Client: The target is the lipopolysaccharide export system protein LptC from Candidatus Nitrosacidococcus.

Target sequence: MDNFISTEIDEQGLPHHTLSGPRMVHYSENDVIDVTTPYIVFYQKDISPKWSAISERGLTKGNSDRIFLIGKVVIHQLDENGIEMDDMTIFTRNVRIELEKKYAETSQPTTMLSPSGRTDSVGARLYFNEDRVELISQVKGDYVSTGKP

Starting minibinder: NEALEMNLEMMELLLSAFESQFENGEKTPDSKEFVKVVKELVKDPKEKEKLIKKYRKILKRRIKQLKKDPKKNKKEIKELEKELAQ

This is the structural model for those sequences.
Amino acid sequence: MDNFISTEIDEQGLPHHTLSGPRMVHYSENDVIDVTTPYIVFYQKDISPKWSAISERGLTKGNSDRIFLIGKVVIHQLDENGIEMDDMTIFTRNVRIELEKKYAETSQPTTMLSPSGRTDSVGARLYFNEDRVELISQVKGDYVSTGKP
Amino acid sequence: NEALEMNLEMMELLLSAFESQFENGEKTPDSKEFVKVVKELVKDPKEKEKLIKKYRKILKRRIKQLKKDPKKNKKEIKELEKELAQ
Repeated sequence: MDNFISTEIDEQGLPHHTLSGPRMVHYSENDVIDVTTPYIVFYQKDISPKWSAISERGLTKGNSDRIFLIGKVVIHQLDENGIEMDDMTIFTRNVRIELEKKYAETSQPTTMLSPSGRTDSVGARLYFNEDRVELISQVKGDYVSTGKP
Repeated sequence: NEALEMNLEMMELLLSAFESQFENGEKTPDSKEFVKVVKELVKDPKEKEKLIKKYRKILKRRIKQLKKDPKKNKKEIKELEKELAQ
């Protein structure tokens, strides 16, 4: 399947998230879904899209609430026009996304850019509904640290 | 330990994807990607070796399948055998 967009609708009939990319393959024998350069957008209720995540490869199973973003992952907060914000960006690798919860977790080295500076960590948890990022360990900031307590 | 379980789940899913790609006759994926991701996600040498061993079994099975028509599949056999030699 080429140039696909999959939209999940919430219980109120509004967009919950979208998953898109140039190619998706569904293997029926083991129910694996393999996505080339997946692009995920999470929506807030009654407002424009708020967060995006893209990676080199995405893997999930049919009807699974989890998708694994493999390789380099870039996560942006989106502005009011739906444009990725360069100064609200997270760079990491190999992320587990839990779609219903709008939650992401990684154990990998992570860099967070914000208007106040740069913070690095090993591991992160992202709570997209709360616009909150938790940096797990080895937190090192140039300006402001949001490191793990 | 939670992170290890998440990472092993990712690796098992990646192995399943490679196996399905091979069984469906798809072009060989970038085999260096698997080894790189294992090194990134799994630090325990014992778990890493188990995963690499599973991956090598998948490659060997694919090579055996391709050798049923070696003239047609010469290039892919060469690439996979090179990967196994690493």

Consultant: All the structures and changes in binding discussed here are predictions, not measurements.

Client: The first round makes the binder edits S16I, S20N, L41M and L51I. What happens?

Consultant: In helix 1, S16 has a backbone hydrogen bond with target N30, while S20 hydrogen-bonds to N30 and rests against target Y27. L41 in helix 2 touches target N94 and Q108, and L51 in helix 3 has no lasting target contact.

The modelled interface improves, so this becomes the baseline. I16 lies against target N30 and V32, N20 and M41 keep their predecessors' partners, and I51 stays out of contact. Elsewhere, binder E26 gains a salt bridge to target R23, while binder N7 loses a hydrogen bond to target S107. Isoleucine may help by covering the nonpolar V32, but no edit is tested alone.

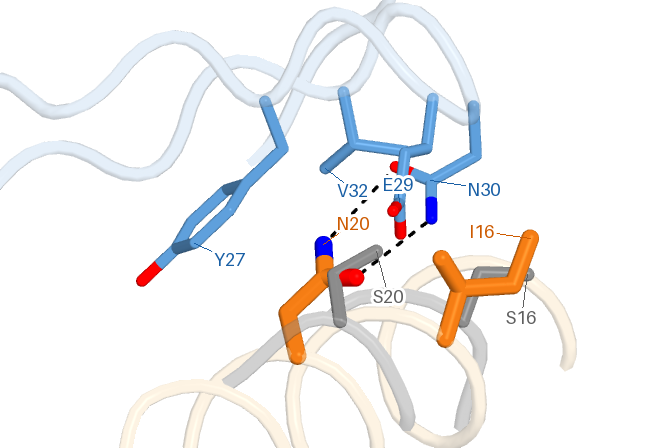
S20N and S16I, with old side chains in gray, new ones in orange, and target Y27, E29, N30 and V32 in blue. These views use one predicted model apiece and draw its polar contacts as dashes; the text goes by what most predictions agree on, which may be fewer bonds.

Client: What about N7E, N24Q, K36R and E47K?

Consultant: In helix 1, N7 grazes target S107 and N24 leans on target Y27. K36 in helix 2 lies against target R93 despite their shared positive charge. E47 in helix 3 is off the interface.

Predicted affinity decreases sharply, and the baseline stays. E7 has no stable contact, Q24 only brushes Y27, and R36 remains beside R93. Looser packing at Y27 may contribute, though the edits cannot be separated.

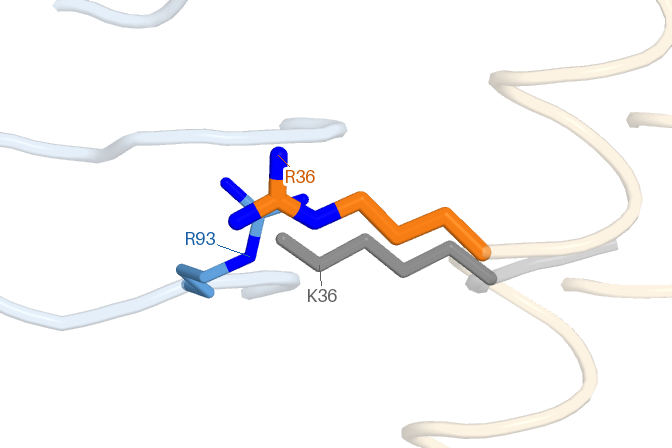
K36R beside target R93.

Client: How do M10R and E40A fare?

Consultant: M10 in helix 1 nestles against target F68, I70 and N94. E40 in helix 2 forms a salt bridge with target R93, a hydrogen bond with N94 and a backbone hydrogen bond with Q108.

The pair is predicted to be very damaging and is dropped. R10 still reaches F68 and I70 but loses N94, and A40 holds none of glutamate's partners. Placing a charge on a hydrophobic patch and removing a polar network are both plausible costs.

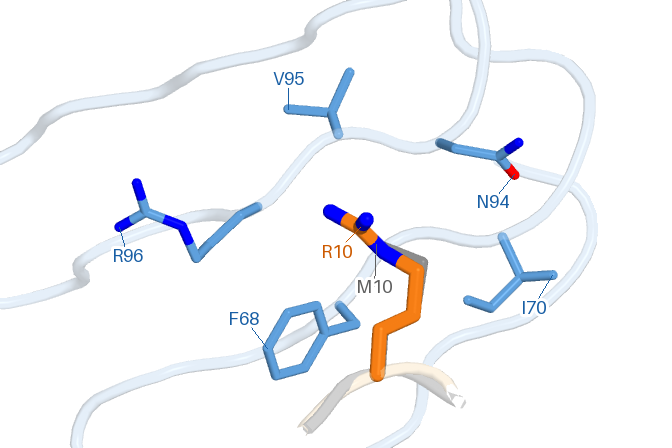
M10R with target F68, I70, N94, V95 and R96.

Client: And L13Q on its own?

Consultant: L13 in helix 1 sits among target L59, K61 and F68. The variant is expected to be a much weaker binder, so leucine stays. Q13 keeps K61 and F68 but loses L59. A polar amide is probably a poor substitute for leucine on this largely nonpolar strand surface, where it would shed water with little in return.

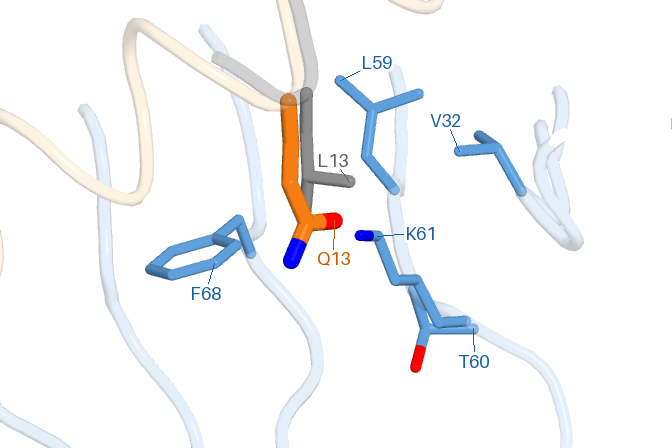
L13Q with target V32, L59, T60, K61 and F68.

Client: What comes of M6S, E9R, M10L and E40Q?

Consultant: Along helix 1, M6 touches target R66 and R96, E9 has a salt bridge to R66 and contacts target F68, and M10 covers target F68, I70 and N94. E40 bonds with target R93, N94 and Q108.

The modelled interface deteriorates badly, and none is kept. S6 hydrogen-bonds to R96, but R9 puts positive charge beside R66, L10 loses N94, and Q40 disengages. Repulsion and lost salt bridges could each play a part.

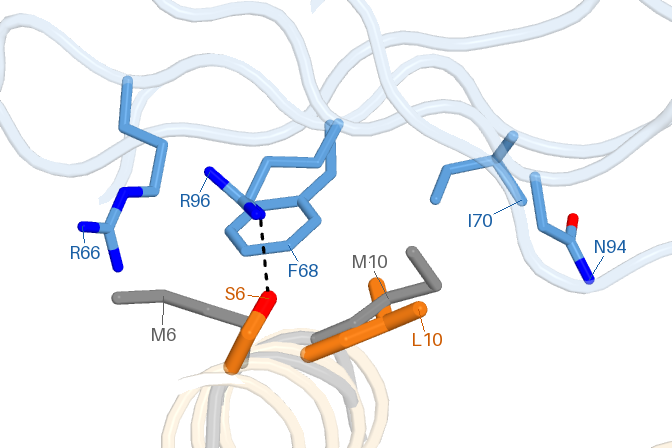
M10L and M6S with target R66, F68, I70, N94 and R96.

Client: What does E47F do?

Consultant: E47, in helix 3, has no regular partner on the target. The edit is predicted to be harmful and is set aside. F47 has no partner either, so the contacts do not explain the result.

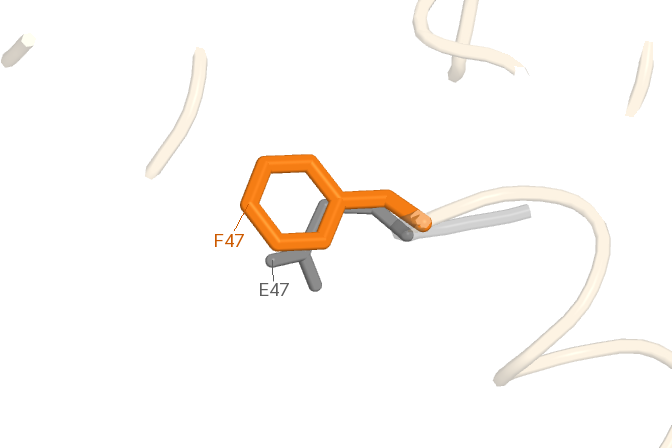
E47F, with no target residue near enough to draw.

Client: How about Q21T with N24L?

Consultant: Both are in helix 1, where Q21 hydrogen-bonds to target R57 and N24 rests on target Y27.

Predicted affinity decreases greatly, leaving the baseline as it is. T21 loses the R57 bond and only skims Y27, while L24 keeps its contact with that ring. Threonine branches close to the backbone and tends to suit helices poorly, which might matter, but the contacts do not establish a cause.

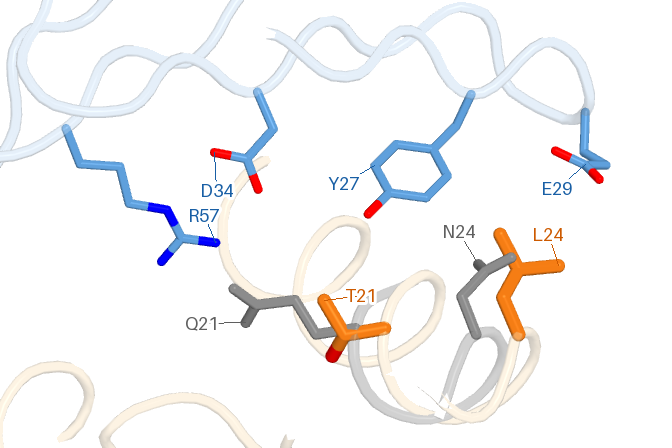
Q21T and N24L with target Y27, E29, D34 and R57.

Client: And Q21A with S31T?

Consultant: Q21 again starts with its hydrogen bond to target R57, and S31 in helix 2 has no persistent target contact.

This pair is predicted to be advantageous and joins the baseline. Neither A21 nor T31 engages the target, so that hydrogen bond appears dispensable. Alanine may stabilize helix 1, but the contacts do not account for the gain, and either edit could be responsible.

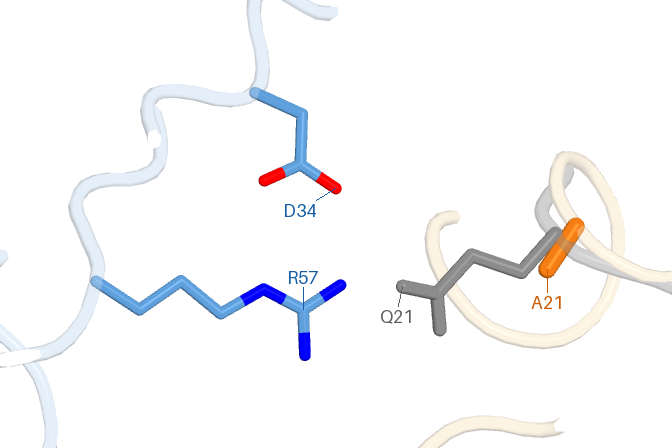
Q21A with target D34 and R57.

Client: What happens with T28F?

Consultant: T28 lies in the loop between helices 1 and 2, without a settled target contact. The modelled interface deteriorates, so threonine remains. F28 finds no partner, and nearby binder E26 loses its hydrogen bond to target Y27. The bulky ring may disturb the loop that positions E26.

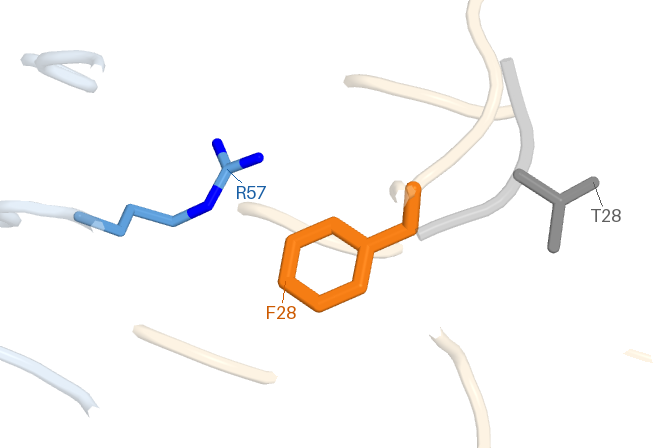
T28F with target R57.

Client: The next round pairs I16F and A17Q. How does it go?

Consultant: I16 contacts target N30 and V32, and its helix 1 neighbor A17 sits against target L59.

The combination is predicted to be highly damaging and is discarded. The binder can no longer be placed reliably, so there are no new contacts to read. Both side chains grow, and crowding against the target is one possible reason.

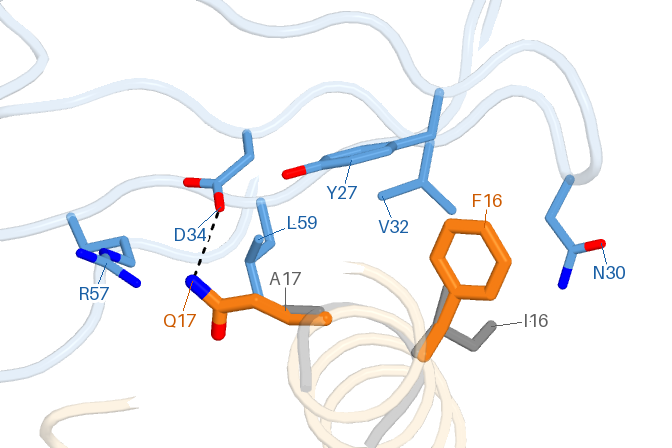
A17Q and I16F with target Y27, N30, V32, D34, R57 and L59.

Client: What about M10L and E33D?

Consultant: M10 meets target F68, I70 and N94. E33 in helix 2 forms a salt bridge with target R93, though it is also near the negatively charged target E56.

This design is expected to be a far weaker binder and is not kept. L10 retains methionine's partners, but D33 loses touch with the target, and binder K36 and E40 no longer pack against R93. Aspartate may be too short for the bridge, although a cost from leucine's different shape cannot be excluded.

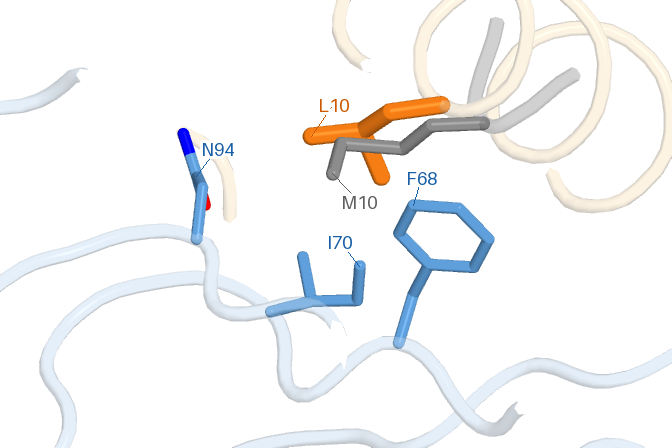
M10L with target F68, I70 and N94.

Client: How do E9Y, L14Q, A17K and M41E turn out?

Consultant: E9 pairs with target R66 and touches F68. L14 and A17 in helix 1 both contact target L59, and M41 lies against target N94 and Q108.

Predicted affinity decreases steeply, and the baseline holds. No dependable bound arrangement emerges. The set removes the acid facing R66 and brings polar or charged groups to the hydrophobic L59, and either might be costly.

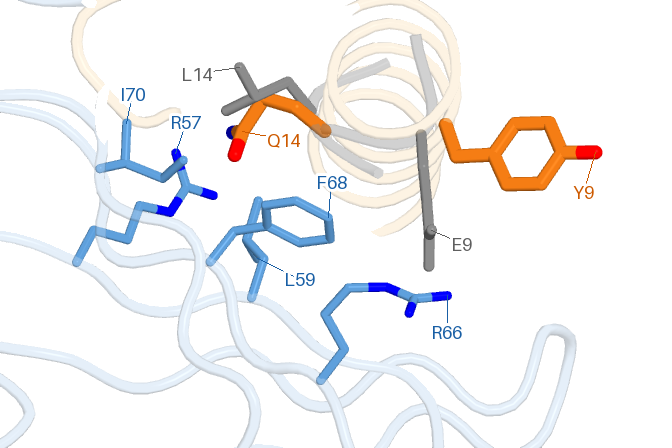
E9Y and L14Q, overlaid on the earlier design's pose, with target R57, L59, R66, F68 and I70.

Client: And E40K alone?

Consultant: E40 has its salt bridge to target R93 and hydrogen bonds with target N94 and Q108. The edit is predicted to be very harmful, so glutamate stays. K40 merely grazes Q108, and binder K36 also loses contact with R93. This single edit suggests that the site needs a carboxylate, which can both pair with arginine and accept hydrogen bonds. The earlier alanine and glutamine variants fit that reading.

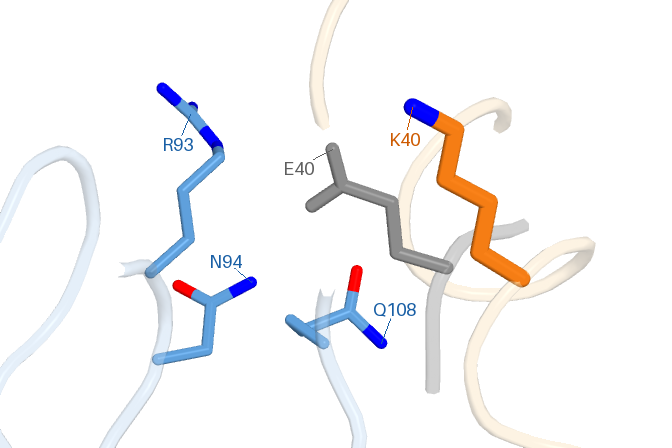
E40K with target R93, N94 and Q108.

Client: What follows from K36G and E40L?

Consultant: Both original residues lie against target R93, with E40 also bonding to target N94 and Q108.

The modelled interface deteriorates severely, and both edits are dropped. Neither G36 nor L40 holds the target. Contacts shift elsewhere too, with binder L13 trading target K61 for V32 and T60. Losing the glutamate's bonds is a likely cost, and flexible glycine may also loosen helix 2.

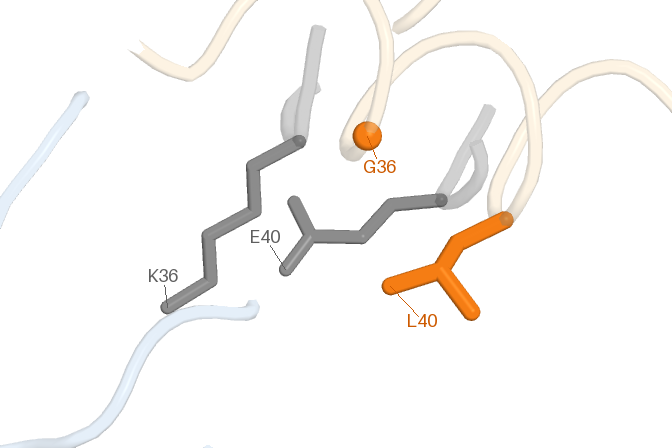
E40L and K36G, with the old binder overlaid on the new pose and no target residue near enough to draw.

Client: What does E83A do?

Consultant: E83 sits in helix 4 and makes no sustained contact with the target. The edit is predicted to be helpful and enters the baseline. A83 is also off the interface, so the contacts offer no explanation. An effect on the binder's own fold is possible.

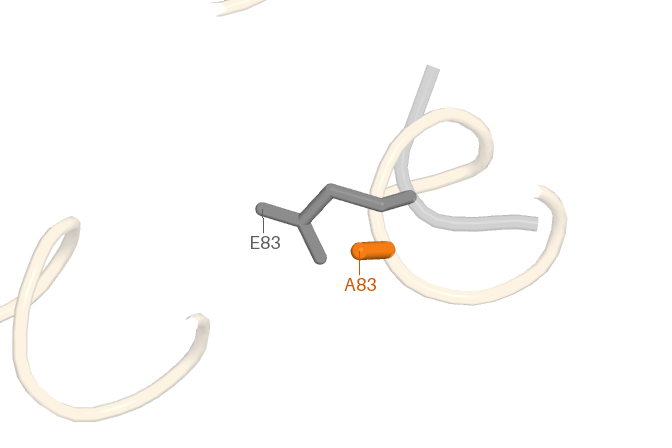
E83A, with no target residue within drawing range.

Client: How about N20V and M41L?

Consultant: N20 rests on target Y27 and hydrogen-bonds to target N30, while M41 touches target N94 and Q108.

The result is expected to be a much weaker binder and is set aside. Its position on the target is uncertain. Valine's side chain cannot hydrogen-bond as serine and asparagine do, whereas leucine at 41 makes the same contacts as methionine in the starting design. That hints at position 20 without isolating it.

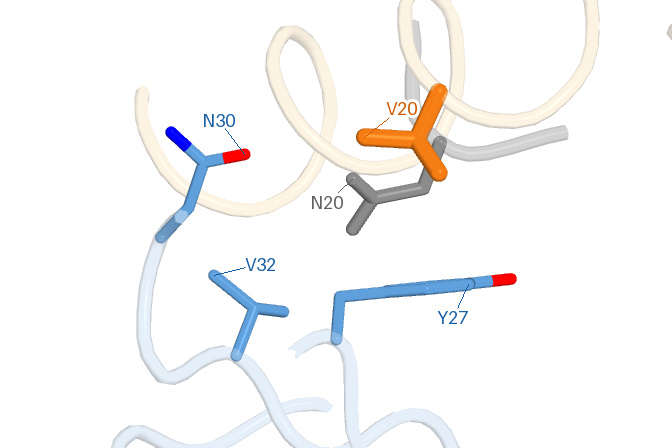
N20V with target Y27, N30 and V32.

Client: What about L13G, K36Y, E40L and M41V?

Consultant: L13 contacts target L59, K61 and F68. In helix 2, K36, E40 and M41 together cover target R93, N94 and Q108.

These edits are predicted to be severely damaging, and the baseline is unchanged. The model gives no trustworthy placement. Removing both the leucine side chain and the glutamate's charge probably undermines the two helices' hold at once.

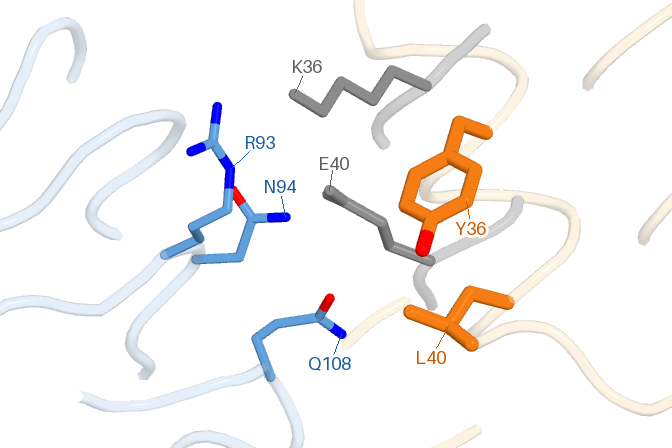
E40L and K36Y with target R93, N94 and Q108.

Client: And M6F, K36R, E40K and M41K?

Consultant: M6 lies along target R66 and R96, while K36, E40 and M41 face the target's R93, N94 and Q108 patch.

Predicted affinity decreases by a wide margin, so none carries forward. The binding mode is unresolved. E40K is already predicted to be very harmful alone, and more positive charge near R93 may compound that. The effect of F6 cannot be separated.

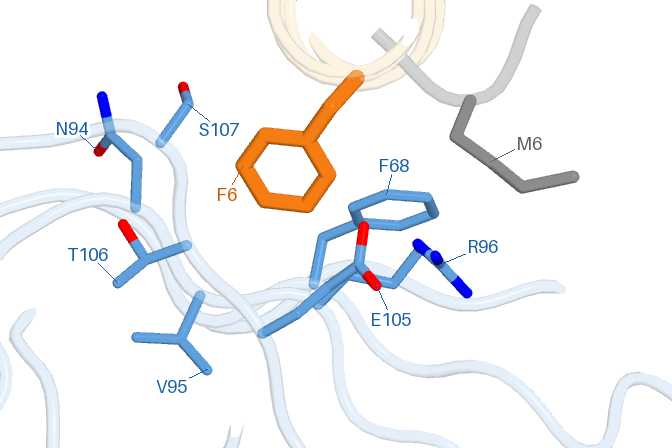
M6F with target F68, N94, V95, R96, E105, T106 and S107.

Client: What comes of E9D, L13F, A17T and N20D?

Consultant: These run along one face of helix 1. E9 bridges to target R66, L13 meets target L59, K61 and F68, A17 also touches L59, and N20 engages target Y27 and N30.

The modelled interface deteriorates drastically, and the edits are discarded. The binder has no well-defined position on the target. A shorter acid, extra bulk over L59 and a new charge at 20 could each spoil the fit.

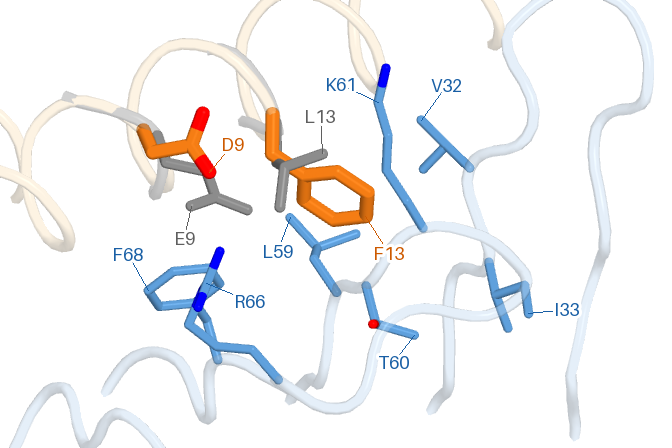
L13F and E9D, overlaid on the earlier design's pose, with target V32, I33, L59, T60, K61, R66 and F68.

Client: Which design is best overall?

Consultant: It is the baseline carrying S16I, S20N, Q21A, S31T, L41M, L51I and E83A. Its interface is modelled with confidence, and it is expected to be a much stronger binder than the starting design.

Final sequence: NEALEMNLEMMELLLIAFENAFENGEKTPDTKEFVKVVKEMVKDPKEKEKIIKKYRKILKRRIKQLKKDPKKNKKEIKELEKALAQ

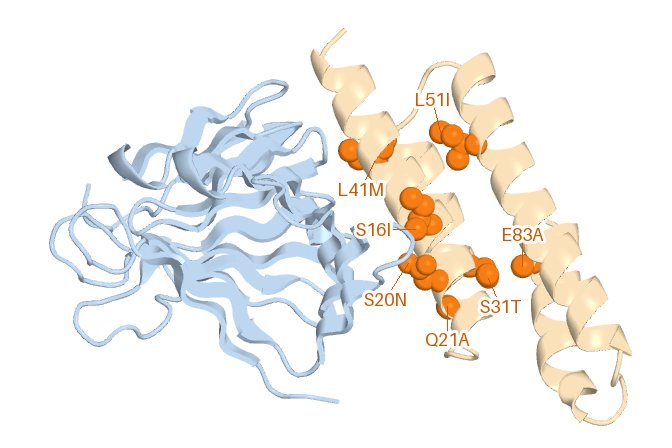
The whole final complex, with the target in pale blue, the binder in pale orange and side chains that differ from the start as orange spheres.

Client: So what does this target want from a binder?

Consultant: The predictions favor a helix that lays nonpolar side chains across target L59, F68 and I70. Binder M10, L13, L14 and the small A17 do this, with the most direct evidence for leucine at 13. Further along, they favor isoleucine at 16 against target V32 and a neutral hydrogen-bonding residue at 20 for target N30, though both conclusions rest on combined edits.

Around that patch, they favor glutamates facing the target's arginines. Binder E40, which engages target R93, N94 and Q108, is the best supported. Binder E9, E26 and E33 pair with target R66, R23 and R93 respectively, and binder M41 adds packing against N94 and Q108.

They argue against polar groups on the hydrophobic patch, extra bulk at 16 and 17 together, and shortening, neutralizing or reversing the interface glutamates. Phenylalanine at binder position 28 or 47 is also predicted to be harmful, so even a position without target contacts is not necessarily free to change.